Student: The target is a DNA-binding protein of the CopG family, from Maricaulaceae.
Target sequence: MTLHVYPAILEGDSDAGFSVYFPDLDGCVSAGDSASEAALNAQEALALHLEGLMEEGLSVPPASDLSAIKPAPDAPEAARLLVTAYLPDPSPLNQPERTHAE
Starting nanobody, numbered sequentially along the chain: QVQLQESGGGLVQAGGSLTLSCAVSGLTFSEYRMGWFRQAPGKEREFVAAISGIYDTPYYTDSVKGRFTISRDNAKNTVFLQMNSLKPEDTAVYYCAAALRGSILDFVRRRGIDYWGQGTQVTVSS

Folding the sequences together gives this model.
């Protein structure tokens, strides 16, 4: 098991609902009725996204420093988070590409 | 009430082009990951393309890379699929799909879709 940590941005409020997204990992998001719920769901979303990148043989972007991330345009930042995910270690065969037809 | 309405399907000759649109209502469109799937007769529904809601990063199945382009217009709550260099093998019903949470890569693995459209037929003749 390997620990991964990525910075994330919380947006939203109690009327609109909350979401968490990862500037380094476009397409990795969570949502919740509260900030706490969205943050908890962000751990699962991060794990799923990283697992998906590894299974598809895609590059895993390096995590930015928390201070270096920038919020999306027109999306006011409510908070910044460091989100963790535990994932299994890479395959022992360590294949460089996801498509290895034999 | 969430609604996904595809349009732009039709009959086109091989080598031709077609643009599909999916108009979306009843959700906060900019937060949703959007995608396209297709289903040929007698086959399972398969992933075609997906696009994120925040940075608009696209993902494609291998058979359409370089020929199809997914895009979105958040002001119009619409996702598009530009299909170029069409082949008879592209003949299928094309479905719009939307998902709020998780990973856009769940589309590639055919998981986590919250809403589906009704489908639009694309027929490519030789």
């Amino acid at each position: 098991m390997t620990l991964h940590v990525y910075p994330a941005i919380l947006e939203g409020d109690s009327d609109a609902g909350f979401s968490v997204y990862f500037p380094d990992l476009d397409g990795c998001v969570s949502a919740g009725d509260s900030a706490s719920e969205a943050a908890l769901n962000a751990q699962e979303a991060l794990a799923l996204h990283l697992e998906g990148l590894m299974e598809e043989g895609l590059s895993v972007p390096p995590a930015s420093d928390l201070s270096a991330i920038k919020p999306a345009p027109d999306a006011p930042e409510a908070a910044r988070l460091l989100v963790t995910a535990y994932l299994p270690d890479p395959s022992p065969l360590n294949q460089p590409e996801r498509t290895h037809a034999e | 009430q969430v609604q996904l309405q595809e349009s732009g399907g039709g009959l086109v000759q091989a080598g031709g082009s077609l643009t599909l649109s999916c108009a979306v209502s009843g959700l906060t469109f900019s937060e949703y990951r959007m995608g396209w799937f297709r289903q040929a007769p007698g086959k399972e529904r398969e992933f075609v393309a997906a696009i994120s809601g925040i940075y608009d990063t696209p993902y494609y199945t291998d058979s359409v890379k370089g020929r199809f382009t997914i895009s979105r217009d958040n002001a119009k709550n619409t996702v598009f699929l530009q299909m170029n260099s069409l082949k008879p093998e592209d003949t299928a019903v094309y479905y719009c799909a939307a998902a709020l949470r998780g990973s856009i890569l769940d589309f590639v693995r055919r998981r986590g879709i919250d809403y589906w459209g009704q489908g639009t037929q694309v027929t490519v003749s030789s």
Every structure and every binding outcome discussed here is computed from a modelled interface, not measured.

Student: The first candidate carries E31Y, in CDR1. How does it compare with the parent?

Tutor: It is predicted to bind more weakly, so the parent stays as it is. In the parent, the binder's E31 has no lasting contact with the target, and the model finds no reliable placement for Y31. The edit swaps a negative charge for a large aromatic ring, but with no contact lost, the interface doesn't explain the drop.

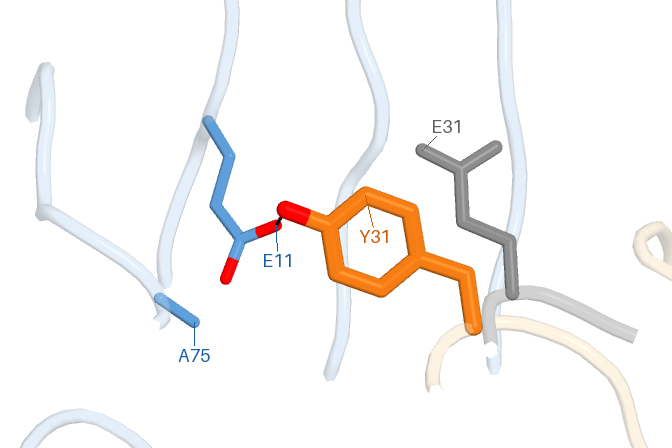
Close-up of E31Y, with the old side chain in gray, the new one in orange and the target's E11 and A75 in blue. Here and below, any dashes link polar atoms that lie close in one sampled model; only those that persist from model to model count as bonds in the text.

Student: Next come S52R in CDR2 and G102T in CDR3, together. What do they do?

Tutor: Predicted affinity falls, and neither edit is kept. The parent's S52 hydrogen-bonds to the target's D26 and rests against it, while the backbone of G102 pairs with the backbone of the target's V29. Neither new residue is placed with confidence. Both edits put a bulkier side chain where a small one sits, so crowding is a plausible cause, though the pair can't be separated.

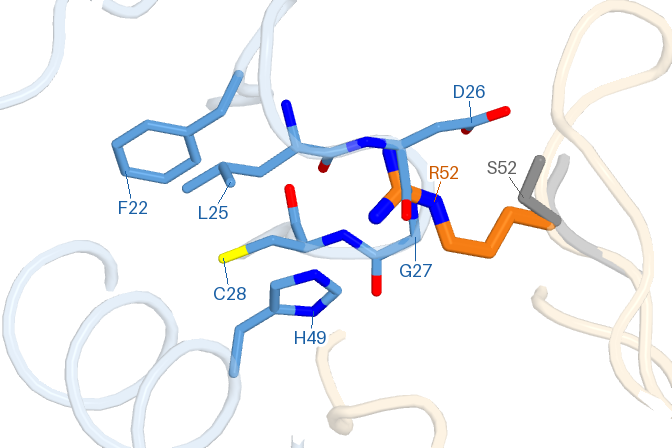
Close-up of S52R, laid onto the earlier design's pose, with the target's F22, L25, D26, G27, C28 and H49.

Student: What about T57G with Y59M, both in CDR2?

Tutor: The predicted effect is negative, and the parent is unchanged. T57 holds the target's D26 in two ways, through its own backbone and through its side chain, and also packs against it. Y59 only grazes D26, H49 and L58. The model is unsure where either replacement goes. Glycine has no side chain to hydrogen-bond with, which probably hurts at 57, but this candidate can't show how much M59 contributes.

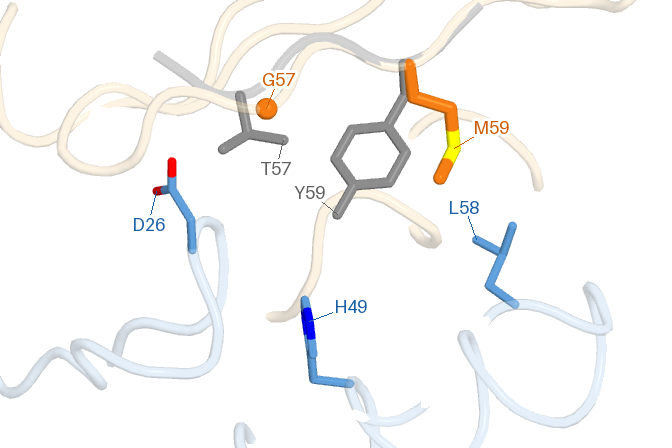
Close-up of T57G and Y59M, laid onto the earlier design's pose, with the target's D26, H49 and L58.

Student: The next candidate pairs D56G in CDR2 with L100R in CDR3. Where does that land?

Tutor: It is predicted to bind more weakly than the parent, which stays. D56 reaches the target's D26 through a backbone hydrogen bond, and L100 lies against the target's A31. Neither contact is confidently modelled after the edits. A glycine still has a backbone that could make the first bond, so the contacts don't say which edit does the damage.

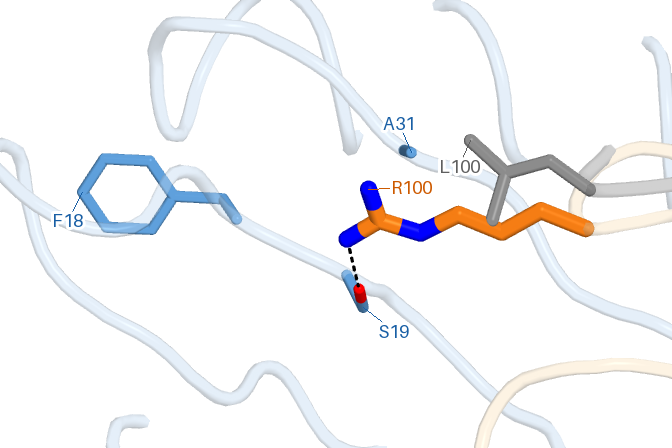
Close-up of L100R, with the target's F18, S19 and A31.

Student: And R33I in CDR1 with R109Y in CDR3?

Tutor: Predicted affinity is lower, and both edits are dropped. R33 packs on the target's G27, while R109 forms a salt bridge with two target glutamates, E51 and E55. The model can't settle either new side chain. Tyrosine has no positive charge to offer those glutamates, so losing the salt bridge is a likely contributor. The share due to R33I is unknown.

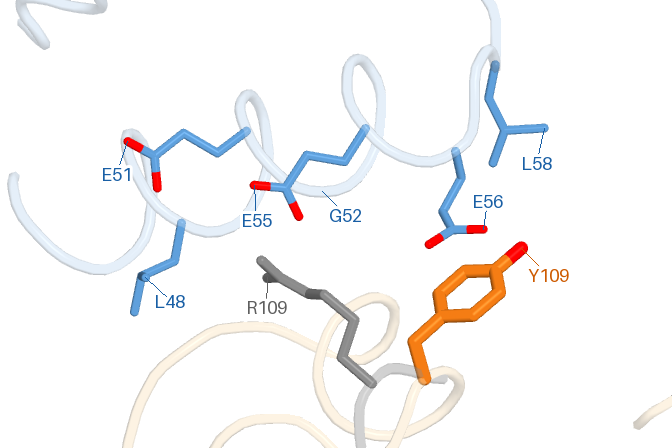
Close-up of R109Y, with the target's L48, E51, G52, E55, E56 and L58.

Student: Then Y55M in CDR2, alongside L100I in CDR3?

Tutor: This pair is expected to reduce affinity, so the parent holds. Y55 packs across four target residues, Y21, P23, D26 and A72, and its backbone hydrogen-bonds to D26. L100 rests on the target's A31. Neither replacement has a trustworthy position. Methionine lacks the aromatic ring that covers that patch, which may matter more than the small change from leucine to isoleucine, but the two aren't tested apart here.

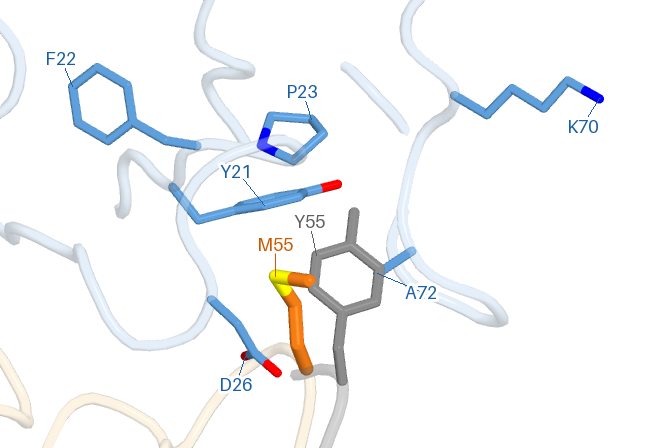
Close-up of Y55M, with the target's Y21, F22, P23, D26, K70 and A72.

Student: Now L100R appears with R101S, two neighbours in CDR3. What happens?

Tutor: Predicted affinity rises, and this candidate becomes the parent, carrying R100 and S101 forward. R100 still packs on the target's A31, as L100 does before it. The clearer change is next door: R101 merely brushes V29, S30 and N41 of the target, whereas S101 packs on S30 and its side chain hydrogen-bonds to the backbone of A31. The binder's R33 loses its packing on G27 along the way. The new hydrogen bond is a reasonable explanation for the gain, but the edits arrive together, so neither gets sole credit.

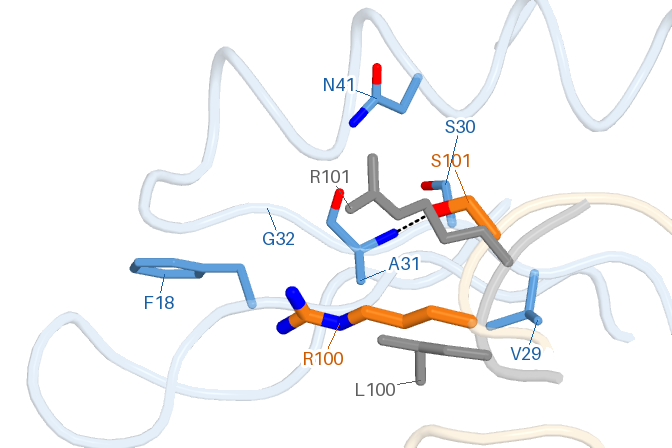
Close-up of R101S and L100R, with the target's F18, V29, S30, A31, G32 and N41.

Student: On that parent, Y55H is tried alone in CDR2. Better or worse?

Tutor: Worse: the candidate is predicted to bind more weakly, and Y55 stays. In the parent, Y55 packs on the target's Y21, P23, D26 and A72. H55 has no dependable pose. Histidine is aromatic too, but it is smaller and more polar, so it probably covers this largely nonpolar patch less well. Because this is a single edit, the predicted loss belongs to position 55.

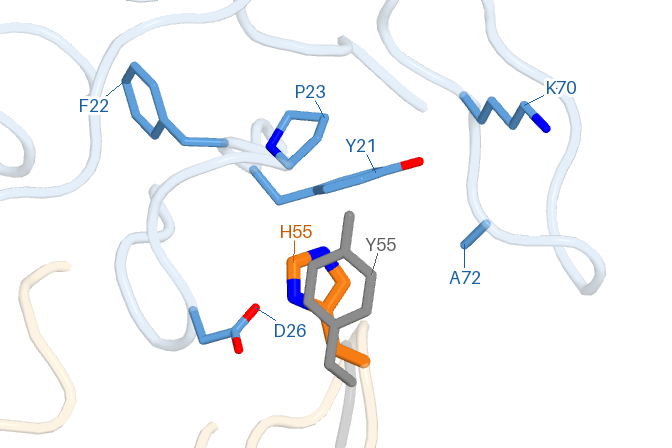
Close-up of Y55H, with the target's Y21, F22, P23, D26, K70 and A72.

Student: Another single edit: I104S in CDR3. What does it do?

Tutor: Predicted affinity drops sharply, and the parent is kept. I104 packs on the target's G27, and the two residues also pair backbone to backbone. S104 can't be placed with confidence. A serine has a backbone too, so the likelier cost is the loss of a greasy side chain in favour of a small polar one.

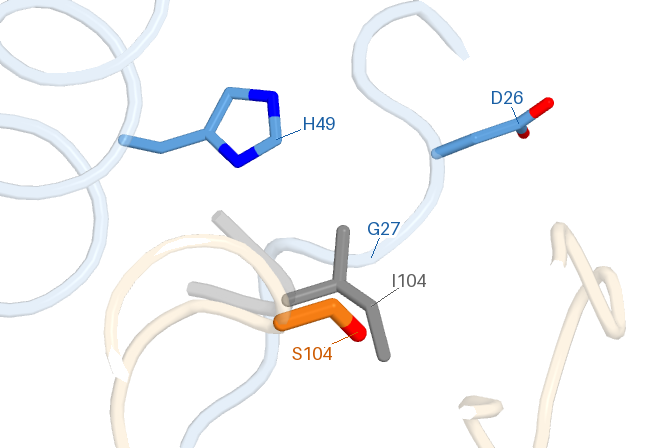
Close-up of I104S, with the target's D26, G27 and H49.

Student: E31W in CDR1 and S103A in CDR3 come next. How do they fare?

Tutor: They are expected to reduce affinity by a large margin, so neither is adopted. E31 now lies lightly against the target's A16, G17 and S19, while S103 hydrogen-bonds to the target's H49 and packs on it. Neither new residue gets a firm position. Alanine has no hydroxyl group, so it can't replace the side-chain bond to H49. That is one probable cause, with the tryptophan's part left open.

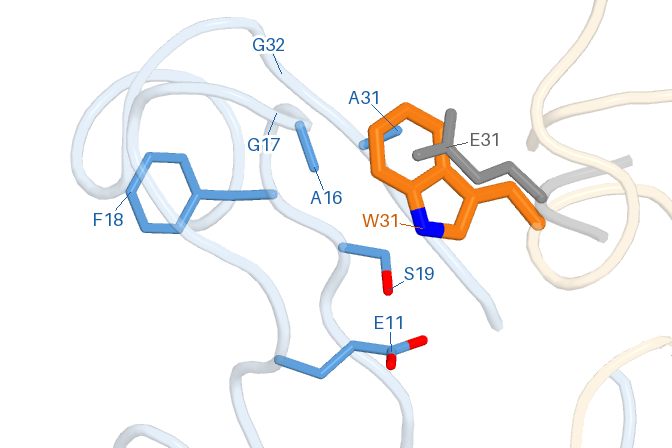
Close-up of E31W, with the target's E11, A16, G17, F18, S19, A31 and G32.

Student: What if Y59S in CDR2 is combined with L105E in CDR3?

Tutor: The predicted effect is strongly negative, and the parent stands. Y59's side chain hydrogen-bonds to the backbone of the target's D26, and L105 packs on the target's H49, G52 and L53. Both replacements are poorly resolved. A charged glutamate is a poor substitute for leucine beside L53, so L105E is a natural suspect, but this candidate alone doesn't clear Y59S.

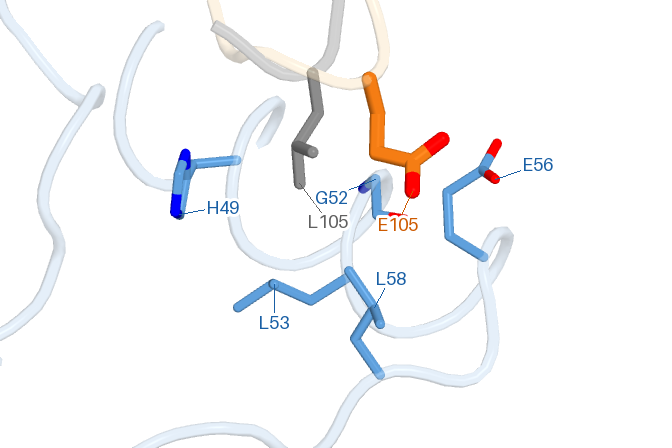
Close-up of L105E, laid onto the earlier design's pose, with the target's H49, G52, L53, E56 and L58.

Student: Next, Y55R in CDR2, with R100L restoring the original leucine in CDR3. Any effect?

Tutor: A large one: predicted affinity is far lower, and the parent keeps Y55 and R100. Y55 covers the target's Y21, P23, D26 and A72, and R100 packs on A31. The model is confident of neither substitute. Arginine gives up the aromatic ring for a flexible, charged chain, a poor match for Y21, P23 and A72. Reverting position 100 may also cost something, and the pair leaves that unresolved.

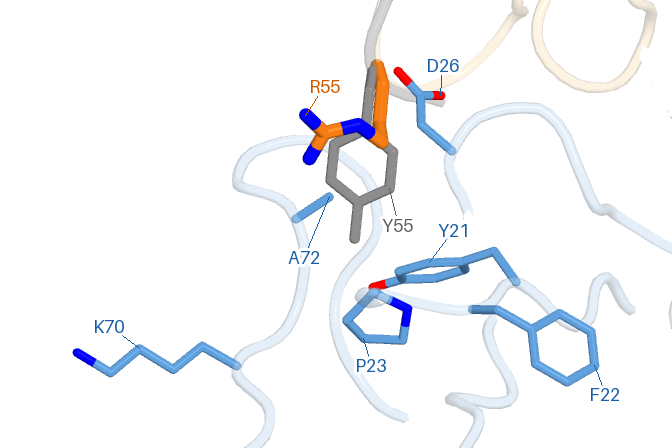
Close-up of Y55R, laid onto the earlier design's pose, with the target's Y21, F22, P23, D26, K70 and A72.

Student: G53A in CDR2 and V108H in CDR3?

Tutor: Together they are predicted to bind more tightly, so the parent now carries A53 and H108. The contacts change very little. G53 has no steady contact, and A53 just grazes the target's V29. V108 has a slight touch on the target's E56, and H108 has no lasting contact at all. That is too little to explain the gain or to divide it between the edits.

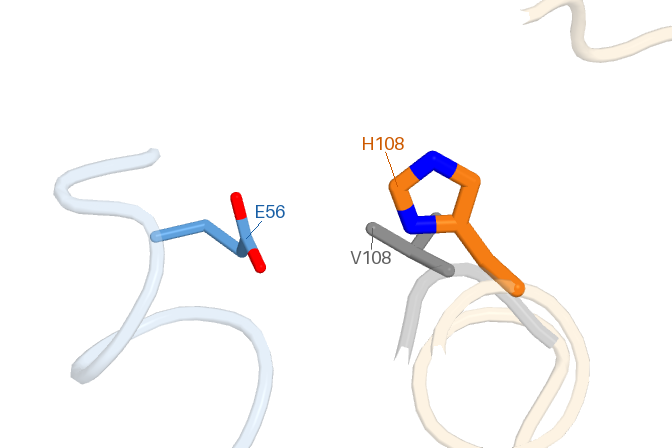
Close-up of V108H, with the target's E56.

Student: Then I54P beside Y55R, both in CDR2?

Tutor: Predicted affinity falls heavily, and both edits are rejected. I54 packs on the target's Y21 and A75, and Y55 packs on Y21, P23, D26 and A72. Neither P54 nor R55 is modelled convincingly. The two edits disturb adjoining nonpolar contacts at once, which fits a large loss, though not one that can be split between them.

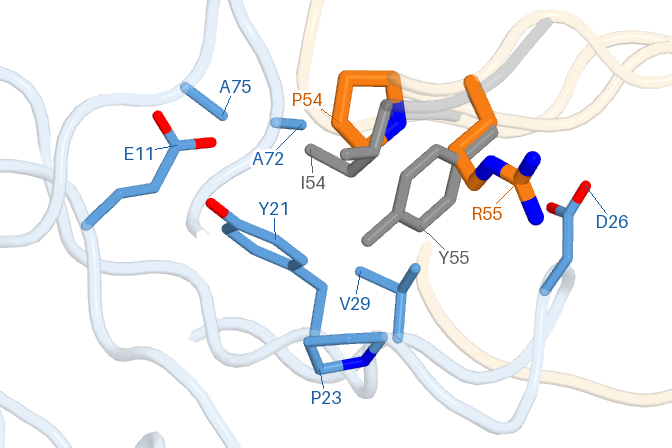
Close-up of Y55R and I54P, laid onto the earlier design's pose, with the target's E11, Y21, P23, D26, V29, A72 and A75.

Student: How about R33K in CDR1 with A53S in CDR2?

Tutor: The predicted effect is positive, and K33 and S53 join the parent. Again the contacts don't say why. R33 only skims the target's G27 and V29, and K33 keeps no steady contact. S53 touches V29 as lightly as A53 does. The binder's D106 even loses its packing on the target's L48. Position 33 keeps its positive charge, but no target partner shows up for it.

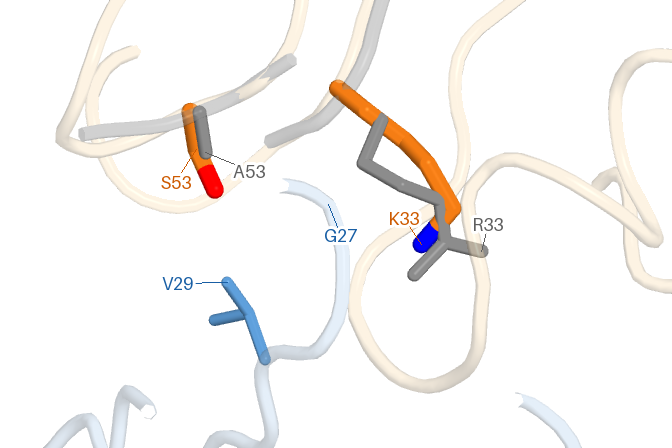
Close-up of R33K and A53S, with the target's G27 and V29.

Student: S53T in CDR2 and S103G in CDR3 follow. What is the outcome?

Tutor: This candidate is predicted to bind much more weakly, so the parent keeps both serines. S53 makes only slight contact with the target's V29, while S103 packs on L48 and H49 and hydrogen-bonds to H49. The replacements have no clear placement. Glycine, like alanine, lacks the hydroxyl group for that bond, so S103G is the likelier source of the loss, without proof that S53T is harmless.

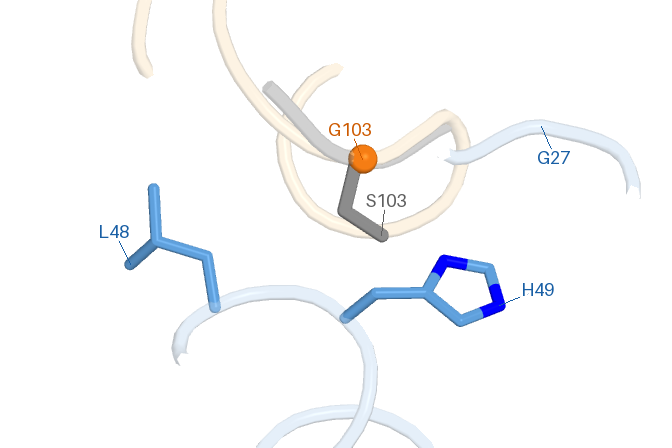
Close-up of S103G, laid onto the earlier design's pose, with the target's G27, L48 and H49.

Student: And E31K in CDR1 with D106F in CDR3?

Tutor: Predicted affinity is much lower, and neither edit stays. E31 lightly touches the target's A16, G17, F18 and S19, and D106 lightly touches L48. K31 and F106 both lack a believable pose. Each edit removes a negative charge, but those contacts include no positively charged partner, so the reason remains unclear.

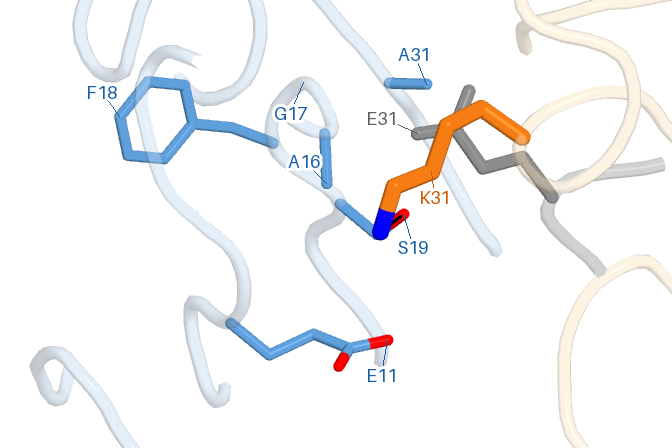
Close-up of E31K, with the target's E11, A16, G17, F18, S19 and A31.

Student: I54G, alone in CDR2?

Tutor: It is expected to reduce affinity greatly, and I54 remains in the parent. I54 packs on the target's Y21 and A75, and G54 can't be positioned reliably. Glycine has no side chain to fill that nonpolar contact, which probably explains the loss. As the only edit, it ties the predicted penalty directly to this position.

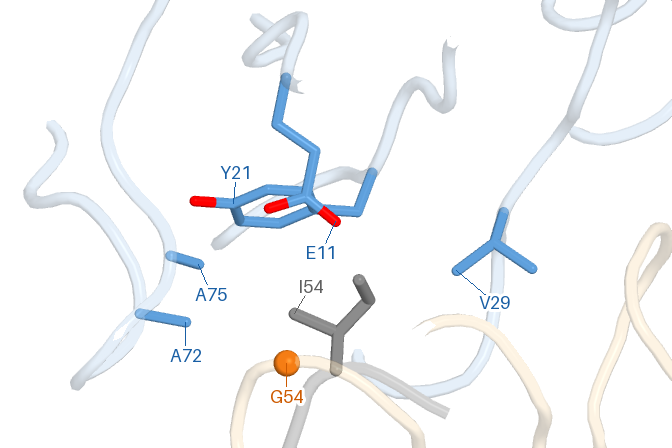
Close-up of I54G, with the target's E11, Y21, V29, A72 and A75.

Student: Y59S, alone in CDR2?

Tutor: Predicted affinity is higher, and S59 enters the parent. Y59 brushes only the target's D26 and G27 here, and S59 has no steady contact. T57 also stops packing on D26, so the contacts don't account for the gain. The result does shift suspicion for the earlier Y59S and L105E loss towards L105E, although the parent has changed in between.

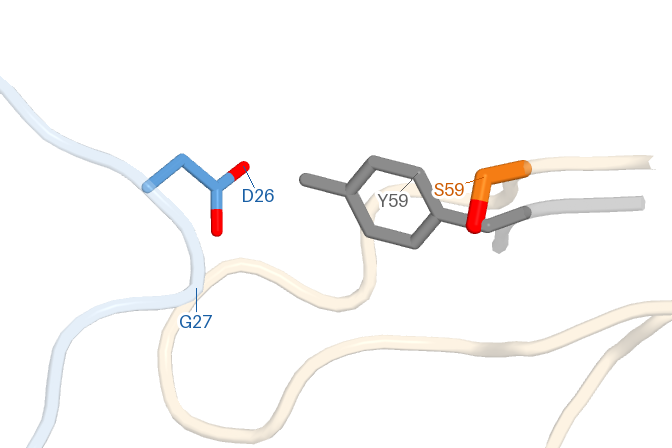
Close-up of Y59S, with the target's D26 and G27.

Student: Which design is the overall best, then?

Tutor: The current parent. Relative to the start it carries R33K, G53S, Y59S, L100R, R101S and V108H. Its interface is modelled with confidence, and its predicted affinity is far higher than the starting design's.
Best design: QVQLQESGGGLVQAGGSLTLSCAVSGLTFSEYKMGWFRQAPGKEREFVAAISSIYDTPSYTDSVKGRFTISRDNAKNTVFLQMNSLKPEDTAVYYCAAARSGSILDFHRRRGIDYWGQGTQVTVSS

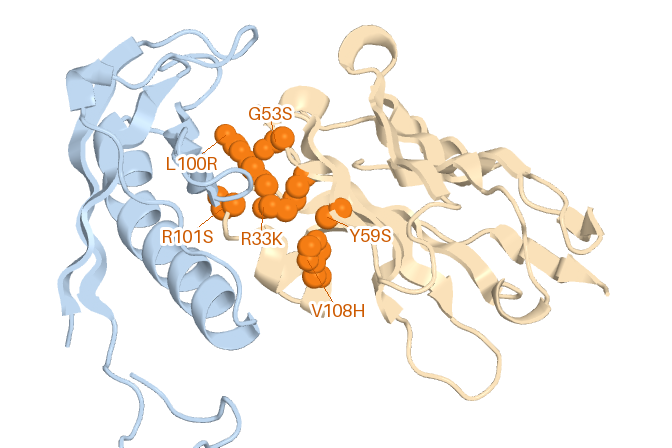
The whole final complex, with the target in pale blue, the binder in pale orange and the side chains that differ from the start as orange spheres.

Student: So what does this target want from a binder?

Tutor: The predictions favor a nonpolar CDR2 contact with the target's Y21, P23, A72 and A75. Keep a sizeable greasy side chain at I54 and a full tyrosine at Y55. Glycine at 54 and histidine at 55 each lose alone, and the other replacements there lose in company.

Near the target's D26, keep S52 and T57, which both hydrogen-bond to it. Their edits are tested only in pairs, so that advice is less certain.

In CDR3, keep I104 greasy against G27, and L105 greasy against H49, G52 and L53. The case at 104 is isolated; at 105 it is strong but shared. A small hydroxyl side chain suits S103, beside H49, and S101, which bonds to the backbone of A31. R109 should stay positive to face the glutamates E55 and E56. R100 works beside S101, but L100R also appears in a losing pair, so it is no sure gain alone.

Avoid removing side chains that pack, putting charge into greasy contacts, or changing E31, where tyrosine loses alone and tryptophan and lysine lose in pairs for reasons the contacts don't reveal. Positions 33, 53, 59 and 108 touch the target little and tolerate some change: K33, S53, S59 and H108 all sit in the best design. Even there, a substitution needs its own test, because the contacts don't explain those gains.